# Covering the F120 to V148 Face of a Flavin Reductase

Picture the target surface first. One helix offers V124, R125, Q127, A128, N131, E132 and L135, so greasy side chains alternate with charged and polar ones. F120 and T121 lie just before it. Beside it runs the L140 to G144 loop, which leads into a strand, P145 to V148, with an open backbone edge. K155, T165, S166 and F169 fill in the far side.

The target is an NADPH-dependent FMN reductase from Acidiphilium, possibly one domain of it. Enzymes of this kind use NADPH to reduce the flavin FMN.

Target sequence: MALHPPLRLLGIVGSLRRNAHSRAVLLGVRSVLDARVSLSLVGVDLPLYNQDLDDDKPPRAVHDFRKQIAESDALVVSTPEYNHGMPGALKNALDWASRPHGNSVLKGKPFIVVSSSPAFTGGVRAQAQVNETMLAVQALPVPGPQIVIGAVDGKVSNGLLVDGTSLGFITAAIENLLAPRATDNLAENMVSLA

The binder is a minibinder of 88 residues. Its helix 1 lies along the target helix, and its strand 1, near the C-terminus, pairs with the target strand. A loop containing D74 and N75 leads into that strand.

Starting design, our first baseline: QLSREEQIIARRMFQKQLIRLFDKAEQLMRKLKDDDDDGDDRDEIIEELKEVKEQMKEFKEQQQYFADDYGGGDNFFFYFDFDFDFDN

A model of the two together, with the target as the first chain:
Amino acid sequence: MALHPPLRLLGIVGSLRRNAHSRAVLLGVRSVLDARVSLSLVGVDLPLYNQDLDDDKPPRAVHDFRKQIAESDALVVSTPEYNHGMPGALKNALDWASRPHGNSVLKGKPFIVVSSSPAFTGGVRAQAQVNETMLAVQALPVPGPQIVIGAVDGKVSNGLLVDGTSLGFITAAIENLLAPRATDNLAENMVSLA
Amino acid sequence: QLSREEQIIARRMFQKQLIRLFDKAEQLMRKLKDDDDDGDDRDEIIEELKEVKEQMKEFKEQQQYFADDYGGGDNFFFYFDFDFDFDN
């Protein structure tokens, strides 16, 4: 019906496991989003950051990762917690995306962090590390809740987050990204965010 | 209303407080499960866990109160469940 493109969210799957809870969180969210929002998923299977490789011809996976971020309107970072921190693969991907310093695809990019864990603590410490990394790379912390999902094993079914309370928190945070954007009316075209 | 920098500082403040509450709950839960704990007074540990659970409830209210007073809406919120059971 409406011809205007949806808000383009990029969900960063913060671990390498095929059946990771961090992926299940994003798939569950995508299953309940309406047409105002599209959610594409991207993994973090990138070569280790090496400044010697970060030139005019970076590894293809890095180029593609940066391009997906650049083309998105906002990020949803879905992270587990490994040893009180984010997974090394996620940090590595953020390090690649943070270059060039001061002019990266992350600069000014709105973001939401969702952490999850089988433990009741829900990855709260990994969430803190991701938030600090995103601030250091000058991404945009937007209004809205940061979501901590404890005991996540019982909240996933068939590879999807199905817990209504957790889904409600995440969709509420996504609605805050939509609040300044009235995509149903062309009169507000000049206030849309890139 | 708070400036963007003030909002970031407030979010960090709430984030640190939330981690402290979870750290304390985790430490106390570990003491309840310890089969060789020097201080194995279960009743005292359970009372401390009840206090932490109340502090978690207060933390949720403090976020809302702070947001209402400083015009931030839900900018400072951390949505979380605290759903362990240590008392019958």

Nothing in this talk has been made in a laboratory or tested: the structures and the binding effects are all computed predictions.

## Helix 1 over F120 and R125

We begin with a triple variant, E26Q/D74L/F78E. It is predicted to bind far worse than the baseline, which therefore stays. In the baseline, binder E26 forms a salt bridge with target R125. Q26 keeps only a hydrogen bond to R125, while packing on F120 and T121. D74, in the loop, grazes P145, and L74 loses even that. F78, on the strand, packs on Q127 and Q146, whereas E78 sits against F169. Away from the edits, Y79 gains I149 and F80 loses V148. A charged side chain against aromatic F169 is a plausible weakness, but three edits arrive together and none can be blamed alone.

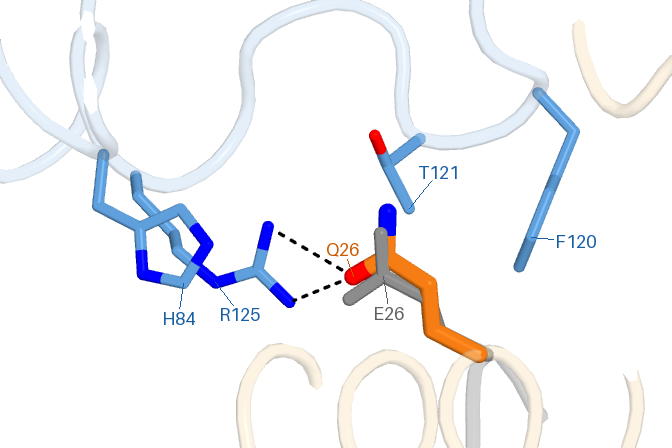
Close-up of E26Q, with the old side chain in gray, the new one in orange and target residues H84, F120, T121 and R125 in blue. These views use one predicted model apiece and draw its polar contacts as dashes; the description keeps to bonds found in a majority of the models.

The next variant, R12G/F22L/M29V, stays entirely on helix 1. Here too the prediction is much worse binding, and the baseline is unchanged. R12 forms a salt bridge with target E132, and G12 has no side chain with which to replace it. F22 packs on F120, T121 and V124, and L22 still reaches all three. M29 and V29 both pack on F120. The missing charge pair is the clearest change in the contacts, so it may account for much of the loss, though this variant cannot prove it.

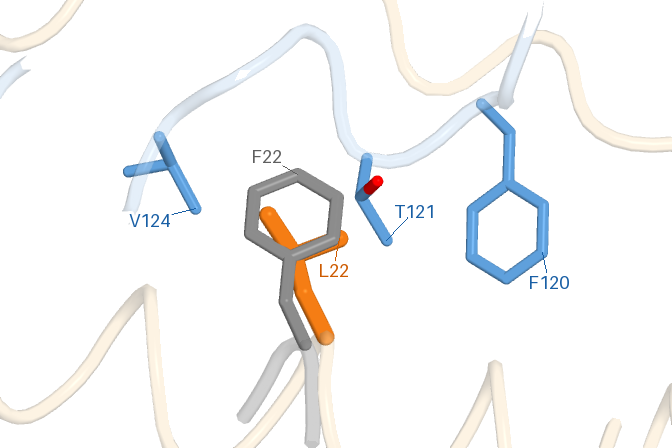
Close-up of F22L, with target residues F120, T121 and V124.

Now take F22L by itself. This single edit is predicted to diminish binding, plainly but less severely than the triple. L22 touches the same F120, T121 and V124 as F22 did. Elsewhere, R4 gains a hydrogen bond to the backbone of P141, and M29 lets go of F120. Leucine is greasy but has no aromatic ring, which may make it a poorer partner for F120. The comparison also suggests that R12G, M29V or both add to the damage in the previous variant. F22 remains in the baseline.

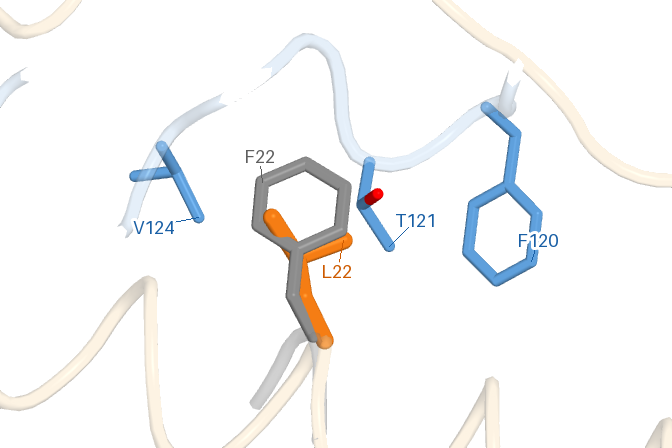
Close-up of F22L as a single edit, with target residues F120, T121 and V124.

## From the D74 loop to F120

We move to the loop before the strand, with D74S. Binding is predicted to be about the same, so the baseline keeps D74. The aspartate only brushes target P145, and S74 has no steady contact at all. With so little to lose, a neutral result is unsurprising.

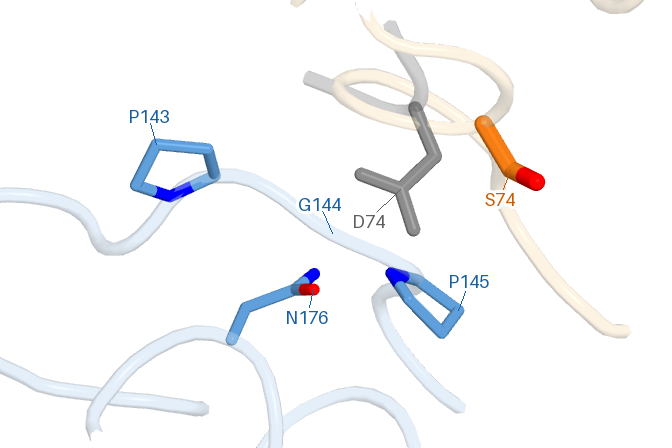
Close-up of D74S, with target residues P143, G144, P145 and N176.

What if the side chain goes altogether? That is D74G, and again the predicted binding is essentially unchanged, with D74 retained. G74 lightly touches G144 instead of P145. On helix 1, R11 picks up a hydrogen bond to Q146, but the prediction shows no clear benefit from it. Taken with the serine variant, this suggests that the charge of D74 contributes little here.

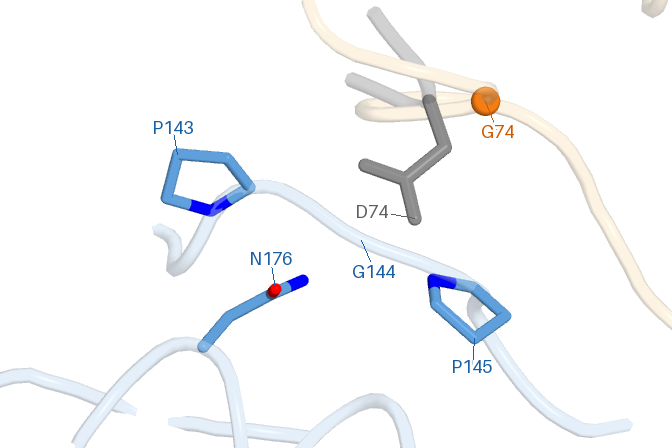
Close-up of D74G, with target residues P143, G144, P145 and N176.

Back on helix 1, the edit is A25N. It is predicted to diminish binding severely, and the baseline holds. A25 is a small residue packed on target F120. N25 still packs there, but M29, one helical turn along, loses its own contact with F120. Asparagine is both larger and more polar than alanine, so it probably suits this greasy contact badly. Notice that the contact at position 25 itself survives by name, and the prediction still falls a long way.

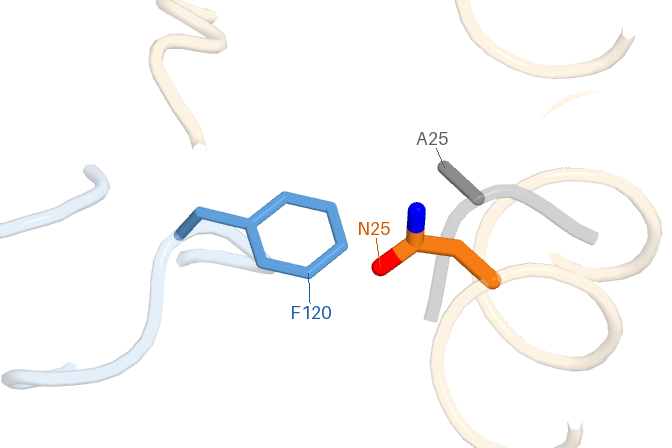
Close-up of A25N, with target residue F120.

N75Q returns us to the loop. The predicted binding is roughly level with the baseline, which is not replaced. N75 just reaches target G144, and the longer Q75 makes no steady contact. Both side chains are neutral amides, and neither seems to do much against the target.

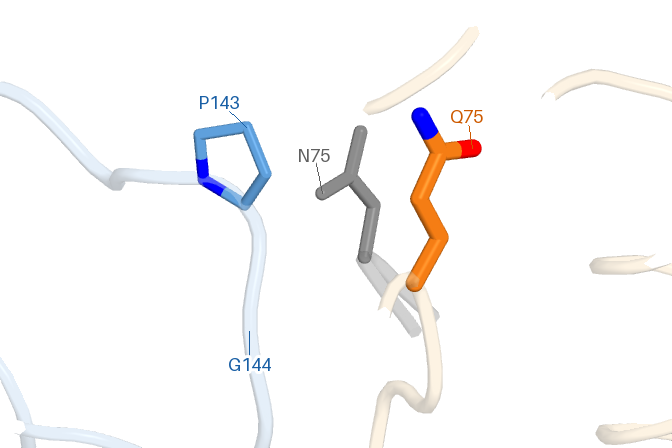
Close-up of N75Q, with target residues P143 and G144.

Near the C-terminus, F84 also leans on F120, and the edit is F84I. This variant is predicted to bind about as well as the baseline, so F84 stays. I84 keeps the packing on F120. At this position a greasy side chain appears to be enough, with no clear need for a ring. Compare that with position 22, where the same target residue is involved but the ring seems to matter.

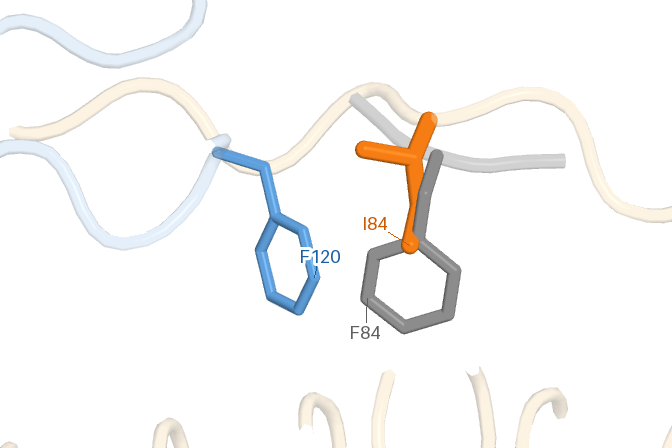
Close-up of F84I, with target residue F120.

## Strand 1 and the C-terminal tail

The next variant joins helix, loop and strand: F22Y/D74L/F78L. It is predicted to bind worse, and the baseline carries on. Y22 keeps the packing on F120, T121 and V124. L74 brushes P143 and G144 rather than P145. L78 holds Q146 but drops Q127. Around them, I8 loses P141, while R11 trades its hydrogen bond to the backbone of V142 for one to N131, and R12 packs on E132. The hydroxyl that tyrosine adds may fit poorly among greasy neighbors, but with three edits made at once this remains a guess.

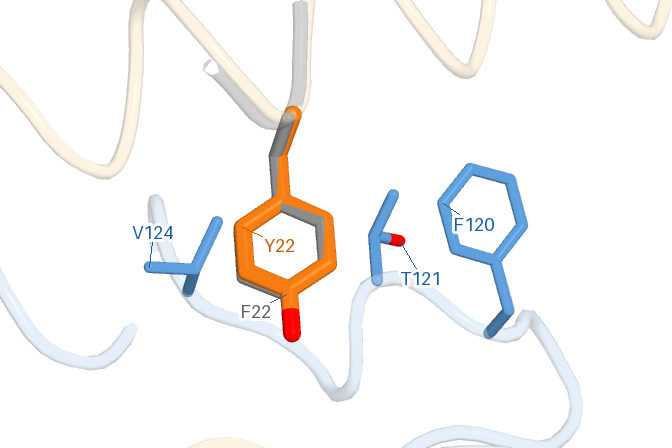
Close-up of F22Y, with target residues F120, T121 and V124.

F78I tests the strand position on its own. Predicted binding is about the same, and F78 is kept. Like L78, I78 holds Q146 and gives up Q127. Nearby, D74 now packs on P145 and F77 on F169, while R11 loses its hydrogen bond to the backbone of V142. These gains and losses may roughly cancel. A greasy side chain without a ring is evidently tolerated here.

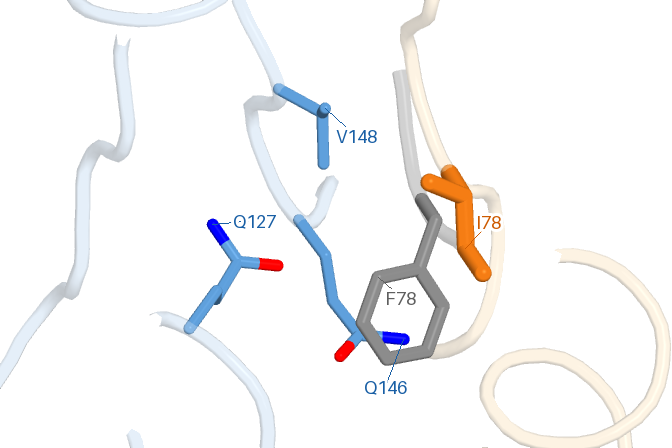
Close-up of F78I, with target residues Q127, Q146 and V148.

In the tail, the edit is F82I. No real change in binding is predicted, and the baseline stands. Neither F82 nor I82 has a steady contact with the target, so there is little at this position for the edit to disturb.

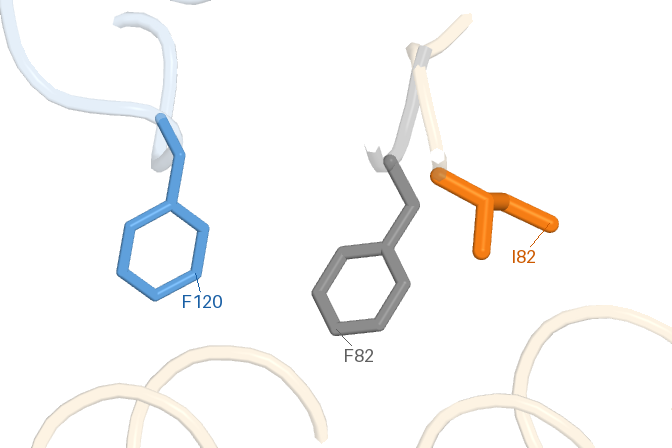
Close-up of F82I, with target residue F120.

## Along helix 1, from E26 to R4

E26 comes up again, this time alone, as E26K. The variant is predicted to bind worse, and E26 is retained. The salt bridge with target R125 disappears, and K26 only grazes H84, F120 and T121. The inference is simple: a positive side chain now sits where a negative one paired with a positive arginine, so attraction gives way to likely repulsion.

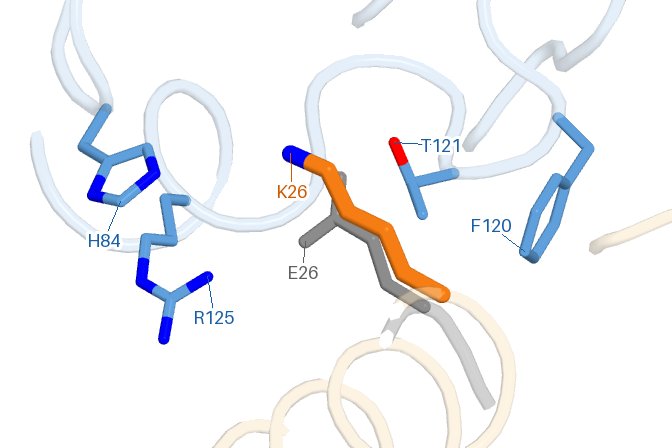
Close-up of E26K, with target residues H84, F120, T121 and R125.

At the other end of the helix we meet R4L, combined with Y65A on helix 2 and D74Y in the loop. R4L/Y65A/D74Y is predicted to bind better, and all three edits pass into a new baseline. The side-chain contacts do not explain why. R4 packs on target L140, and L4 scarcely touches it. Position 65 has no steady target contact before or after, and Y74 has none either. The one recorded gain is next door, where the backbone of N75 now hydrogen-bonds with the backbone of G144. That may help, but the credit cannot be divided among the edits.

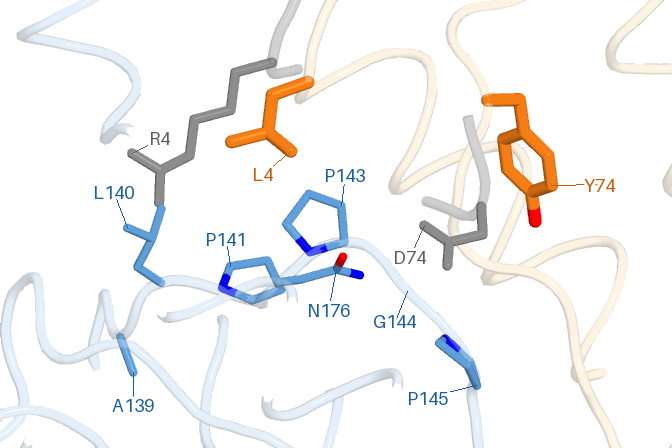
Close-up of R4L and D74Y, with target residues A139, L140, P141, P143, G144, P145 and N176.

On this new baseline comes I19A/F22L/Y79F. It is predicted to bind far worse and is not adopted. I19 packs on target V124 and R125, and A19 has no steady contact with either. L22 again reaches F120, T121 and V124. F79 keeps the packing on P145 and F169 as well as the backbone hydrogen bonds with Q146 and V148. The lost greasy bulk at position 19 is the most visible change and a likely contributor, though F22L was already unfavorable alone on the earlier baseline.

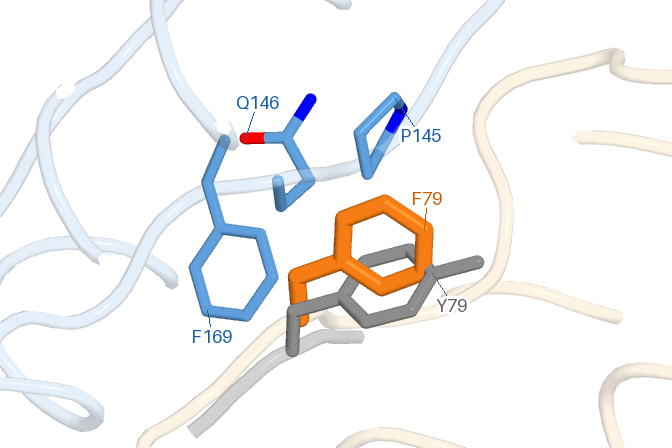
Close-up of Y79F, with target residues P145, Q146 and F169.

## The P141 loop and the strand edge

Position 4 now holds leucine, and the edit is L4Y. It is predicted to boost binding, so Y4 joins the baseline alongside A65 and Y74. Where L4 hardly met L140, Y4 forms a hydrogen bond to the backbone of target P141 and packs on A194. R11 also comes to pack on P141. Tyrosine offers both a ring and a polar hydroxyl, which probably suits a site with something greasy and something polar to meet.

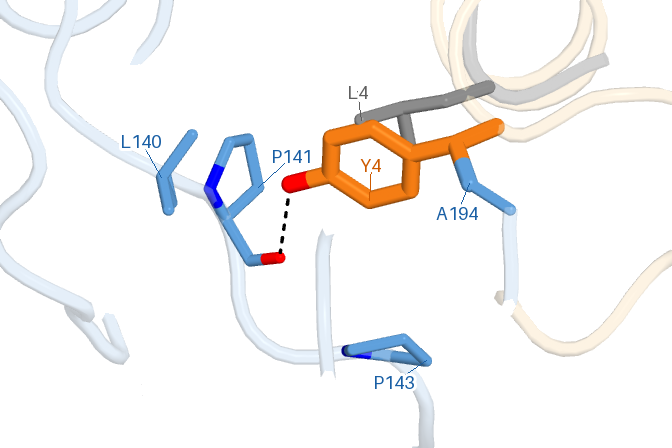
Close-up of L4Y, with target residues L140, P141, P143 and A194.

The variant R11K/F77E/Y79H changes one helix residue and two on the strand. Its predicted binding is about the same, so the baseline keeps R11, F77 and Y79. K11 retains the hydrogen bond and packing to Q146 but drops N131 and P141. E77 keeps its backbone pairing with Q146, losing that with G144 and the packing on G144, P145 and F169. H79 holds its backbone bonds to Q146 and V148 and its packing on F169, and it trades I147, T165 and S166 for P145. Elsewhere, R12 gains L135 and Q15 loses its hydrogen bond to Q127. So much lost packing might suggest weaker binding, and the contacts do not show why the prediction holds level. The surviving backbone pairing may be part of the answer.

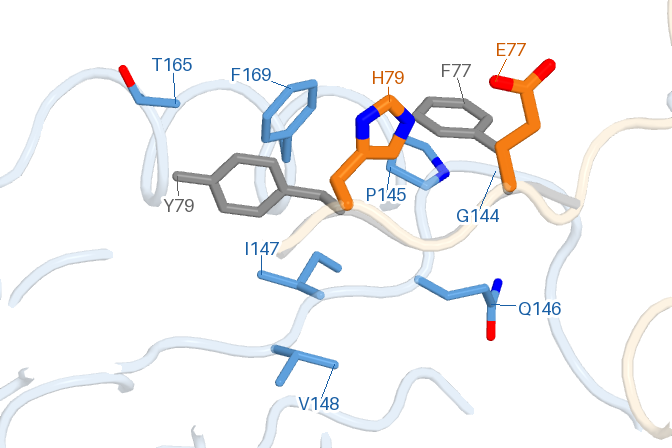
Close-up of Y79H and F77E, with target residues G144, P145, Q146, I147, V148, T165 and F169.

## The whole interface

The best design overall is the baseline carrying Y4, A65 and Y74, and it is predicted to bind better than the starting design.

Final design: QLSYEEQIIARRMFQKQLIRLFDKAEQLMRKLKDDDDDGDDRDEIIEELKEVKEQMKEFKEQQQAFADDYGGGYNFFFYFDFDFDFDN

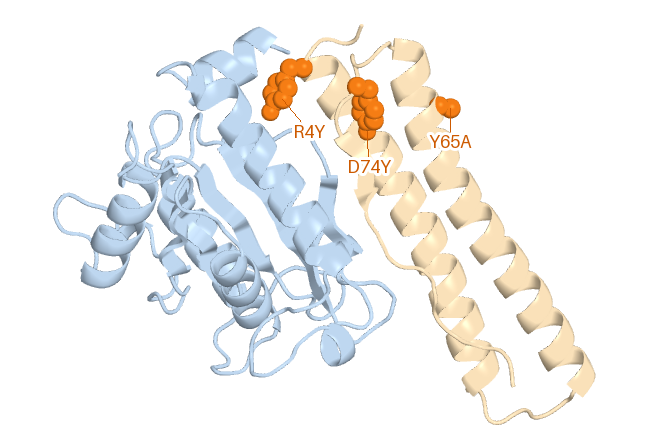
The whole final complex, with the target in pale blue, the binder in pale orange and the side chains that differ from the start as orange spheres.

## What this target wants from a binder

The predictions favor a helix that matches the target helix patch by patch. Opposite F120, T121 and V124, they favor phenylalanine at position 22. Leucine alone is worse there, and tyrosine appears only in a worse combination. Position 25 wants something small and nonpolar, and asparagine is best avoided. Position 19 probably wants greasy bulk against V124, although alanine was tried only in company.

Charge should answer charge. A negative side chain at 26 suits target R125, and lysine there is unfavorable. Arginine at 12 pairs with E132, and losing it is suspect but not isolated. At position 4, tyrosine is favored over leucine, reaching the P141 backbone and A194.

On the strand, backbone pairing with Q146 and V148 looks worth keeping. Position 78 accepts isoleucine, while glutamate there appears only in a much worse combination. Positions 82 and 84 tolerate isoleucine, and 75 tolerates glutamine. Position 74 takes serine or glycine without clear cost. Its tyrosine came in with a favorable group, so its own share remains unknown.